Mutating a minibinder against a bacterial nucleotidyl transferase domain

A tryptophan in a loop marks one part of the site on this target, a bacterial protein containing a polymerase nucleotidyl transferase domain. The site also takes in helices and strands, mixing hydrophobic and charged side chains. The binder has 93 residues. All structures and binding effects here are computed, and however reasonable they look, none has been measured.

Target sequence: MIGKRRTSSKAPVARWYRGADIPMRLIRRFARQVAERFHPDKIVLFGSYAYGTPHADSDVDILVIMPARNQLDQAVKIELACDPPFPLDIIVRTPHNMEWQLAEGASFLTEIMTKAKVLYEKKHSGVGTQSRKRLPARRRHRPEKRTIS

Starting binder: MLVFLYRDGRFLRVDPEAVGPLEHPEEGATFPYDGEEYTVTRVREKRDPETRRPYTHVEATRPDGRRAVFLVAPDEDAPPPNFQRLLRFDLDR

Structure prediction before any mutation:
């Protein structure tokens, strides 16, 4: 007989996690997998899992800062490659885009960077780059305004 | 409806009329596209975290097991910003 159940095979699988039950160790493991495969500059956790109260329908909200030609393209690549066992909401921003939007006062990204938990941050690994470091200025360097037009 | 397909490492613009079943995607359903029969493996309703505009992330497998993603915005006049960026990328490269 046909009808060998599509419904019963879709019962909750023990390895899939729902929004209120996602252990931080799995979130950190996901970040480690992303770091190993994609070598981002930074990965941060935002939203209810970073500074709120997650509930059953919550996603794990992740911002990945890395070079990319297309930010949505990169986000899809990461999700497909790492395939986390929990609901994920991932956004990608390039370092240049982050700098620009924060300087323009983008409230969404400012809130994230103010409240987020850092899951991963790349340390520079170039030994010779230390010799090019400038001394800190005695006065604050104002961010360059975007006069691009 | 505005539809993009992520397949083989790149985005393709999709004619919405070619993927009518993606108006109401269901896990386990199959549909033809571009000479292949896709099987929907996961459907996630999402919202752009900045604008809150809705879109659907549809994961599917091709007959040979390779994975693809259809991104579907229901309102083509007000899609999430990432969809608007994809439209510009296709034109500007």
């Amino acid at each position: 007989m046909i009808g060998k159940r599509r419904t019963s095979s879709k019962a909750p699988v023990a390895r899939w996690y729902r929004g209120a039950d996602i252990p931080m160790r799995l979130i950190r493991r996901f970040a480690r997998q992303v770091a190993e495969r994609f070598h981002p500059d930074k990965i941060v956790l935002f939203g209810s899992y970073a500074y709120g109260t997650p509930h059953a329908d919550s996603d794990v909200d992740i911002l990945v800062i890395m070079p990319a030609r297309n930010q949505l393209d990169q986000a899809v690549k990461i999700e497909l490659a790492c395939d986390p066992p929990f609901p994920l909401d991932i956004i990608v921003r390039t370092p240049h885009n982050m700098e620009w939007q924060l300087a323009e006062g983008a409230s969404f990204l400012t809130e994230i960077m103010t409240k987020a938990k850092v899951l991963y941050e790349k340390k520079h690994s170039g030994v010779g780059t230390q010799s090019r470091k400038r001394l800190p200025a005695r006065r604050r360097h104002r961010p360059e305004k975007r006069t691009i037009s | 409806m505005l539809v993009f397909l992520y397949r083989d490492g790149r985005f393709l613009r999709v004619d919405p009329e070619a993927v009518g079943p993606l108006e109401h995607p269901e896990e386990g359903a199959t549909f033809p596209y571009d000479g292949e029969e896709y099987t929907v493996t996961r459907v996630r309703e999402k919202r752009d975290p900045e604008t809150r505009r809705p879109y659907t992330h549809v994961e599917a497998t091709r007959p040979d097991g390779r994975r693809a993603v259809f991104l579907v915005a229901p309102d083509e006049d007000a899609p999430p910003p990432n969809f608007q960026r994809l439209l510009r990328f296709d034109l500007d490269r």

Each variant is built on the reference, the best design so far, and compared with it. Mutations are always in the binder.

1. Phe11Tyr is predicted to impair binding. In strand 2, Phe11 rests against the target's Leu72 and Asp73; with tyrosine, the binder cannot be placed reliably. The added hydroxyl may be hard to accommodate there. The starting design remains the reference.

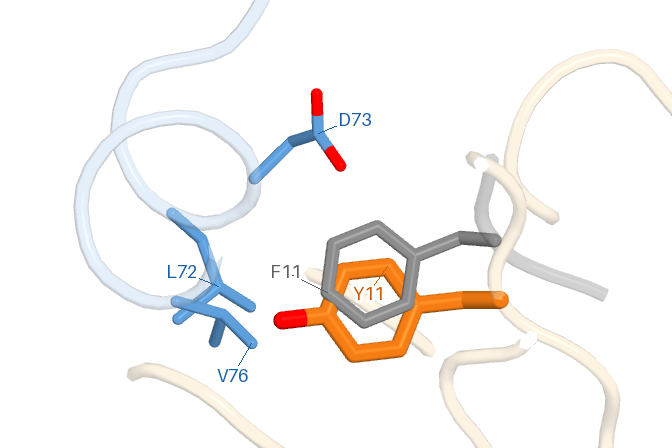
Phe11Tyr beside the target's Leu72, Asp73 and Val76, with the old side chain gray, the new one orange and target residues blue. Only one of the repeated predictions is pictured each time, with dashes for its possible hydrogen bonds; the text goes by what most predictions agree on, which may be fewer bonds.

2. With Ala73Val, predicted affinity is higher. Neither side chain at this strand 6 position touches the target consistently, but the binder's Arg44 gains contact with target Pro87 and a hydrogen bond to the Leu88 backbone. Valine favors strands and may steady the sheet. This variant becomes the reference.

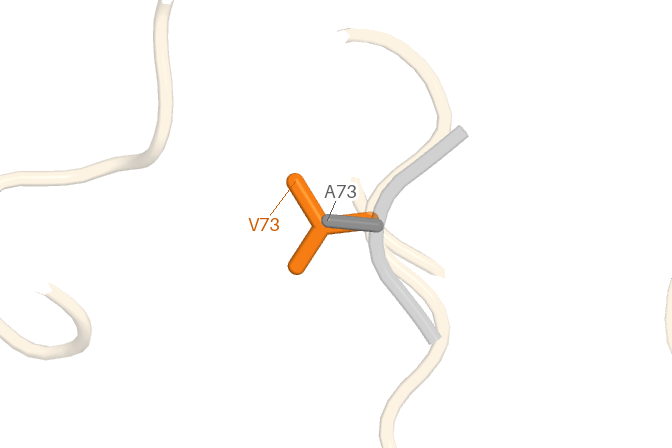
Ala73Val, with no target residue near enough to draw.

3. Leu86Tyr lowers predicted affinity. This helix 1 position leaves the target's Leu72 to lie against Arg93 and hydrogen-bond to it. The binder's Arg44 loses its bond to the Leu88 backbone, and its Arg67 loses a salt bridge to Asp83. The new contact seems a poor exchange, and Leu86 stays.

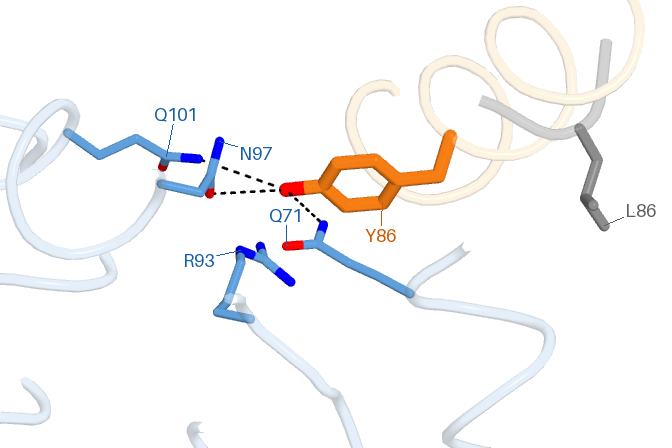
Leu86Tyr with target Gln71, Arg93, Asn97 and Gln101, the old binder overlaid on the new pose.

4. Tyr6Phe is predicted to improve binding. Both rings, in strand 1, cover the target's Asp73, Val76, Lys77 and Leu80, so the gain may come from removing a hydroxyl from a partly hydrophobic patch. The binder's Pro49 gains contact with Asp89, while its Lys46 loses a salt bridge to Glu79. Phe6 is carried forward.

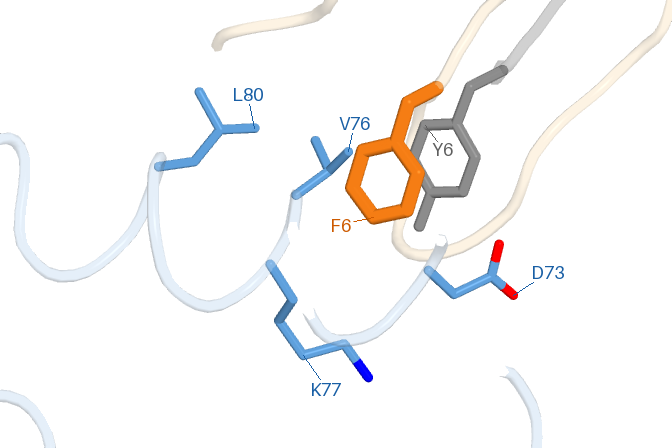
Tyr6Phe with target Asp73, Val76, Lys77 and Leu80.

5. For Pro49His, predicted affinity is lower. Histidine keeps this loop's contacts with the target's Phe46, Asp89 and Phe108 and adds hydrogen bonds to Asp61 and Asp89. However, the binder shifts, gaining some contacts elsewhere while its Asn82 loses a hydrogen bond to Arg93. The cost may lie in that repositioning. The reference stands.

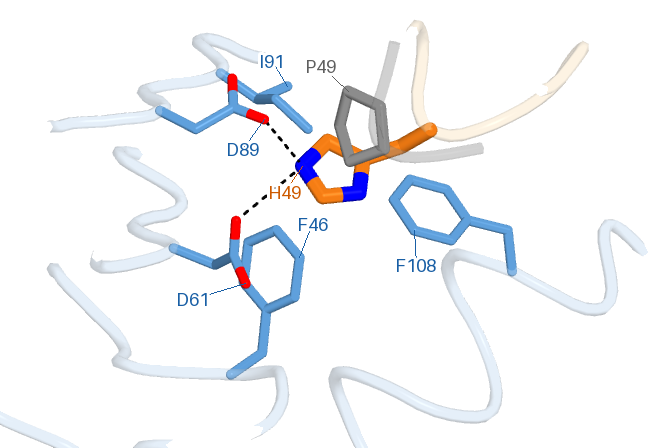
Pro49His with target Phe46, Asp61, Asp89, Ile91 and Phe108.

6. Leu2Arg is predicted to impair binding and is dropped. Neither residue at this strand 1 position makes a lasting target contact, yet the pose moves, and the binder's Leu86 trades target Leu72 for Trp100. The effect is presumably indirect.

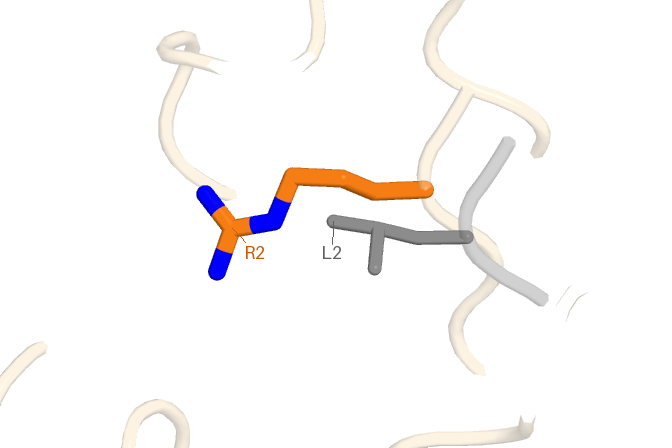
Leu2Arg, with no target residue within drawing range.

7. Leu86Phe gives lower predicted affinity. The ring still meets the target's Leu72, but the binder shifts and its Asn82 no longer bonds to Arg93. Together with the tyrosine result, this suggests that an aromatic ring fits here less well than leucine, which is retained.

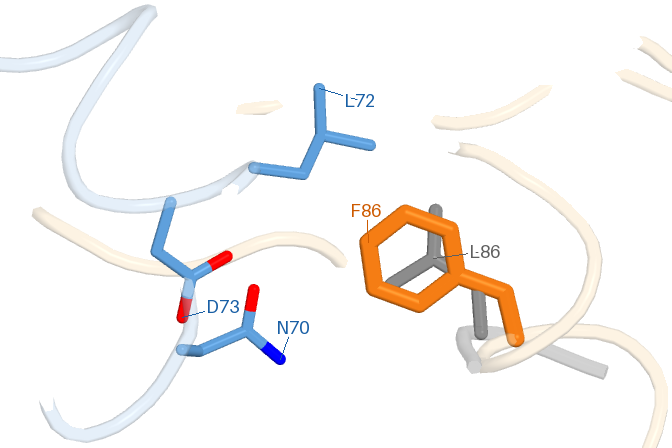
Leu86Phe with target Asn70, Leu72 and Asp73.

8. Phe6Val and Glu50Gln together are predicted to impair binding severely, and neither is kept. The first removes the ring covering target Asp73, Val76, Lys77 and Leu80; the second neutralizes a loop residue lying against Phe108. No dependable binding geometry emerges, and either mutation could be responsible.

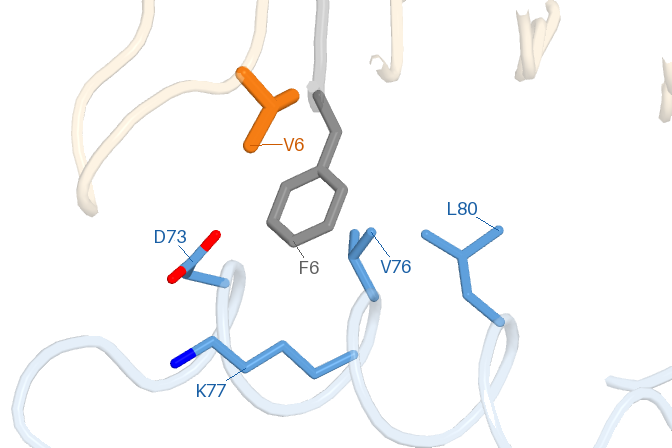
Phe6Val with target Asp73, Val76, Lys77 and Leu80.

9. With Lys46Tyr, predicted affinity is far lower. From strand 4, the lysine hydrogen-bonds to the backbone of target Leu88, near several acidic residues. Tyrosine lacks its charge and flexibility, which may be why the binder's placement becomes uncertain. Lys46 stays.

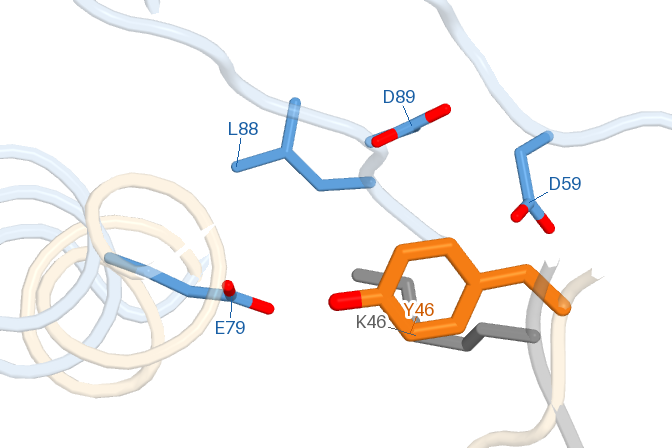
Lys46Tyr, overlaid on the earlier design's pose, with target Asp59, Glu79, Leu88 and Asp89.

10. Arg67Asn sharply lowers predicted affinity. In strand 6, arginine lies along the target's Leu80, hydrogen-bonds to its backbone and forms a salt bridge with Asp83. Asparagine only grazes Leu80, and the binder's Pro49 loses contact with Asp89. Both length and charge probably matter, and the reference is unchanged.

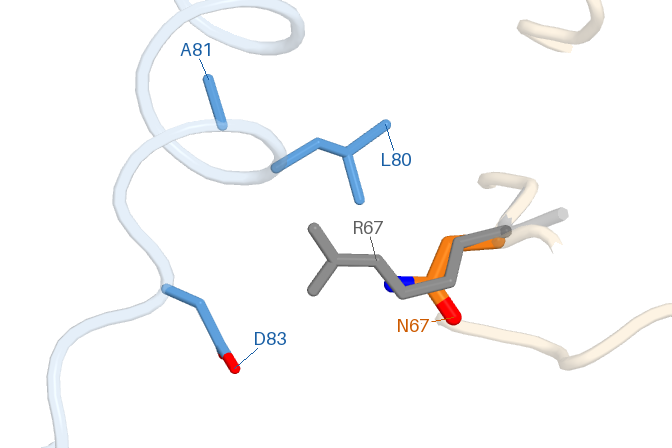
Arg67Asn with target Leu80, Ala81 and Asp83.

11. Lys46Ala is predicted to impair binding greatly and is discarded. Alanine cannot supply the hydrogen bond to the target's Leu88 backbone, and the pose is unreliable. Since a small replacement fares poorly just as a large one does, the missing amine is a likelier cause than crowding.

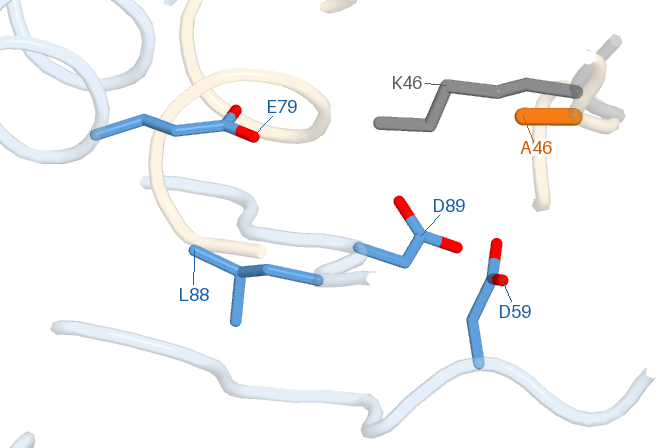
Lys46Ala, overlaid on the earlier design's pose, with target Asp59, Glu79, Leu88 and Asp89.

12. Predicted affinity is much lower with Glu50Ser. Serine still touches the target's Phe108, and the binder gains contacts elsewhere, including salt bridges from Arg44 to Asp59 and from Lys46 to Glu79. Its Pro49 loses Asp89, and its Asn82 loses Arg93. These exchanges do not clearly explain so large a drop. Glu50 remains.

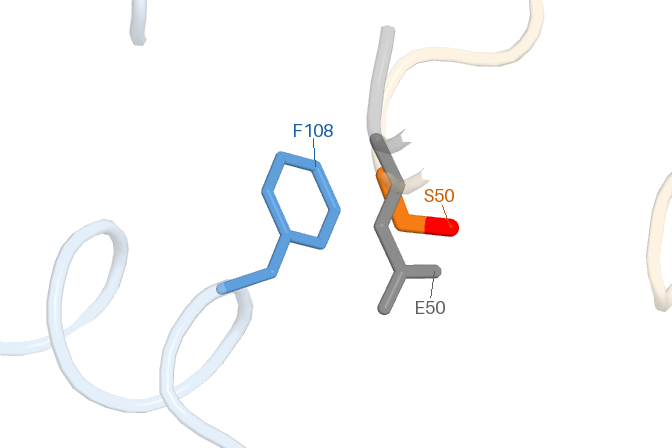
Glu50Ser beside target Phe108.

13. Arg47Ile is predicted to impair binding. Either side chain in strand 4 merely brushes the target's Asp89, and the binder's Lys46 even gains a salt bridge to that residue. The contacts offer no explanation, though losing positive charge near an acidic surface could contribute. Arg47 is kept.

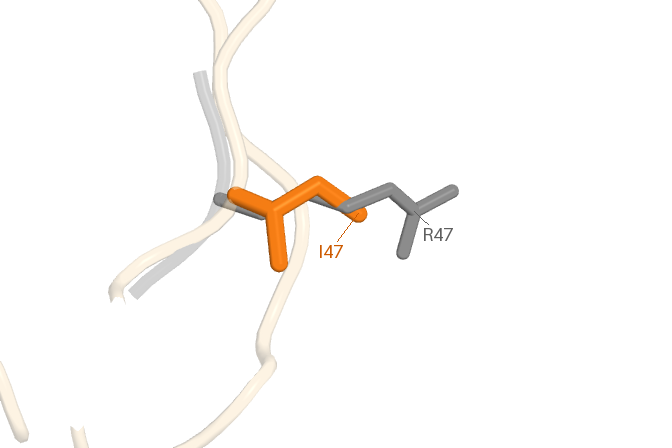
Arg47Ile, with no target residue close enough to show.

14. Leu71Lys lowers predicted affinity and is set aside. This strand 6 leucine has no consistent target contact in the reference, and lysine only skims the target's Val76. The pose shifts, and the binder's Arg44 loses its bonds to Glu79 and the Leu88 backbone. A charge beside the hydrophobic patch may displace the sheet.

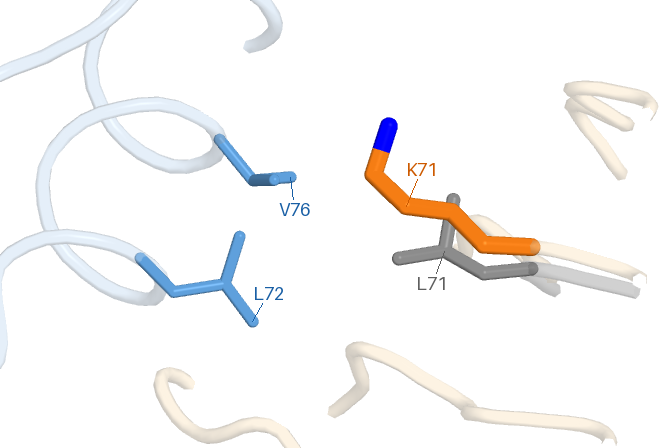
Leu71Lys with target Leu72 and Val76.

15. Combining Phe11Ala with Pro49His is predicted to improve binding. Ala11 gives up the ring's contacts with target Leu72 and Val76 and scarcely reaches Asp73. His49 keeps contact with Phe46, Asp89 and Phe108 and hydrogen-bonds to Asp89. The binder's Lys46 gains a salt bridge to Asp89 and its His57 a hydrogen bond to Glu79, while Phe6 loses Lys77 and Leu80, and Asn82 loses Arg93. Because His49 alone lowers predicted affinity, the smaller Ala11 may let the binder settle in a way that suits histidine, although Ala11 is untested alone. Both mutations enter the reference.

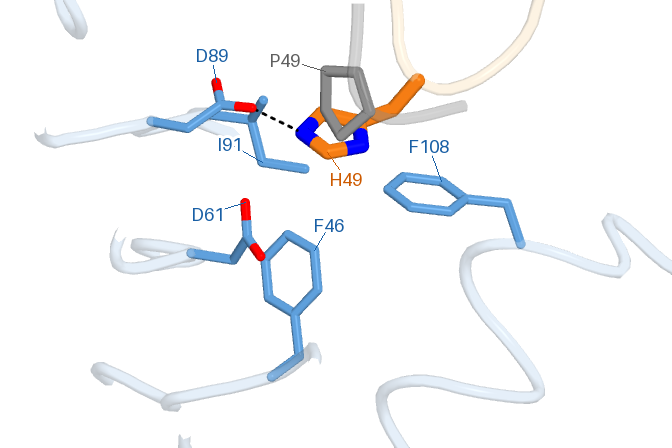
Pro49His with target Phe46, Asp61, Asp89, Ile91 and Phe108.

16. With Phe6Leu, predicted affinity is far lower. The ring lying against the target's Asp73 and Val76 is gone, and no trustworthy pose is found. Hydrophobicity alone seems insufficient here; a broad, flat side chain may be needed. Phe6 stays.

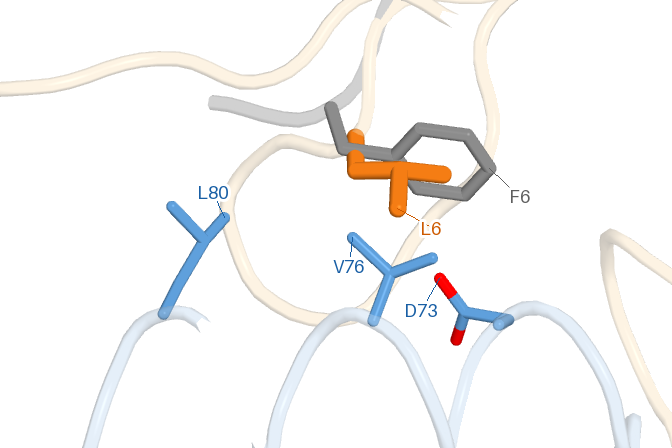
Phe6Leu, overlaid on the earlier design's pose, with target Asp73, Val76 and Leu80.

17. Arg44Tyr with His49Lys is predicted to impair binding heavily. In strand 4, tyrosine leans on the target's Trp16, giving up arginine's contacts with Glu79, Pro87 and the Leu88 backbone. Lys49 forms salt bridges to Asp61 and Asp89 but leaves Phe46. The binder's Lys46 loses Asp89, and its His57 loses Glu79. The broken polar network may explain the drop, but the two mutations cannot be separated. Neither is adopted.

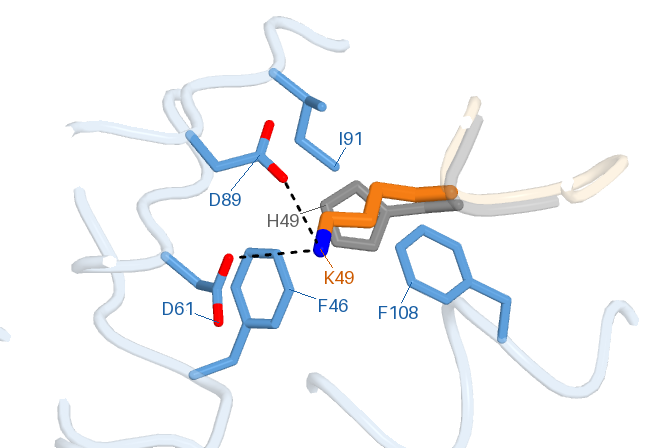
His49Lys with target Phe46, Asp61, Asp89, Ile91 and Phe108.

The best design is variant 15, carrying Tyr6Phe, Phe11Ala, Pro49His and Ala73Val. Its predicted affinity is far higher than that of the starting binder, and its interface is modelled with confidence.

Final binder: MLVFLFRDGRALRVDPEAVGPLEHPEEGATFPYDGEEYTVTRVREKRDHETRRPYTHVEATRPDGRRAVFLVVPDEDAPPPNFQRLLRFDLDR

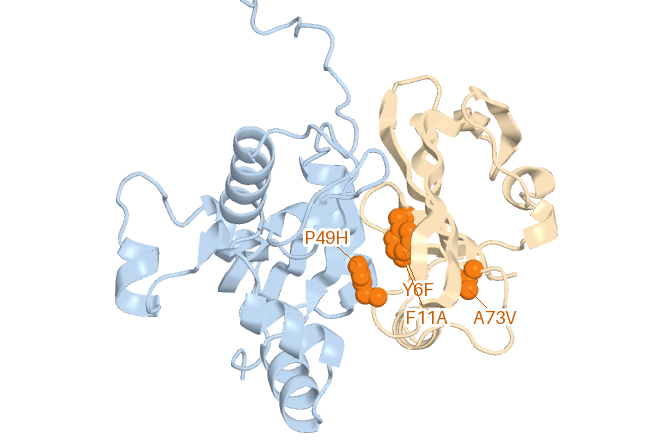
The final complex, with the target pale blue, the binder pale orange and side chains that differ from the start as orange spheres.

Along the target's helical surface around Leu72, Val76 and Leu80, the predictions favor well-fitted hydrophobic side chains: phenylalanine at binder position 6 and leucine at 71 and 86. Beside the target's Glu79, Asp83 and Asp89, they favor long, positive side chains that also hydrogen-bond to the target backbone. Lys46 and Arg67 have the clearest support, while the evidence for Arg44 comes from a paired mutation. Near the target's Phe108 they favor Glu50, which in the final design also forms a salt bridge with Arg93, and His49 when accompanied by Ala11. Away from direct contact, they favor Val73 and keeping Leu2 and Arg47.

They disfavor tyrosine at 6 or 11, leucine at 6, aromatic rings at 86, lysine at 71, and replacing the charged residues at 46, 50 or 67 with the neutral ones tried. In these models, an extra hydrogen bond or salt bridge is no assurance of improvement when other contacts are lost along the way.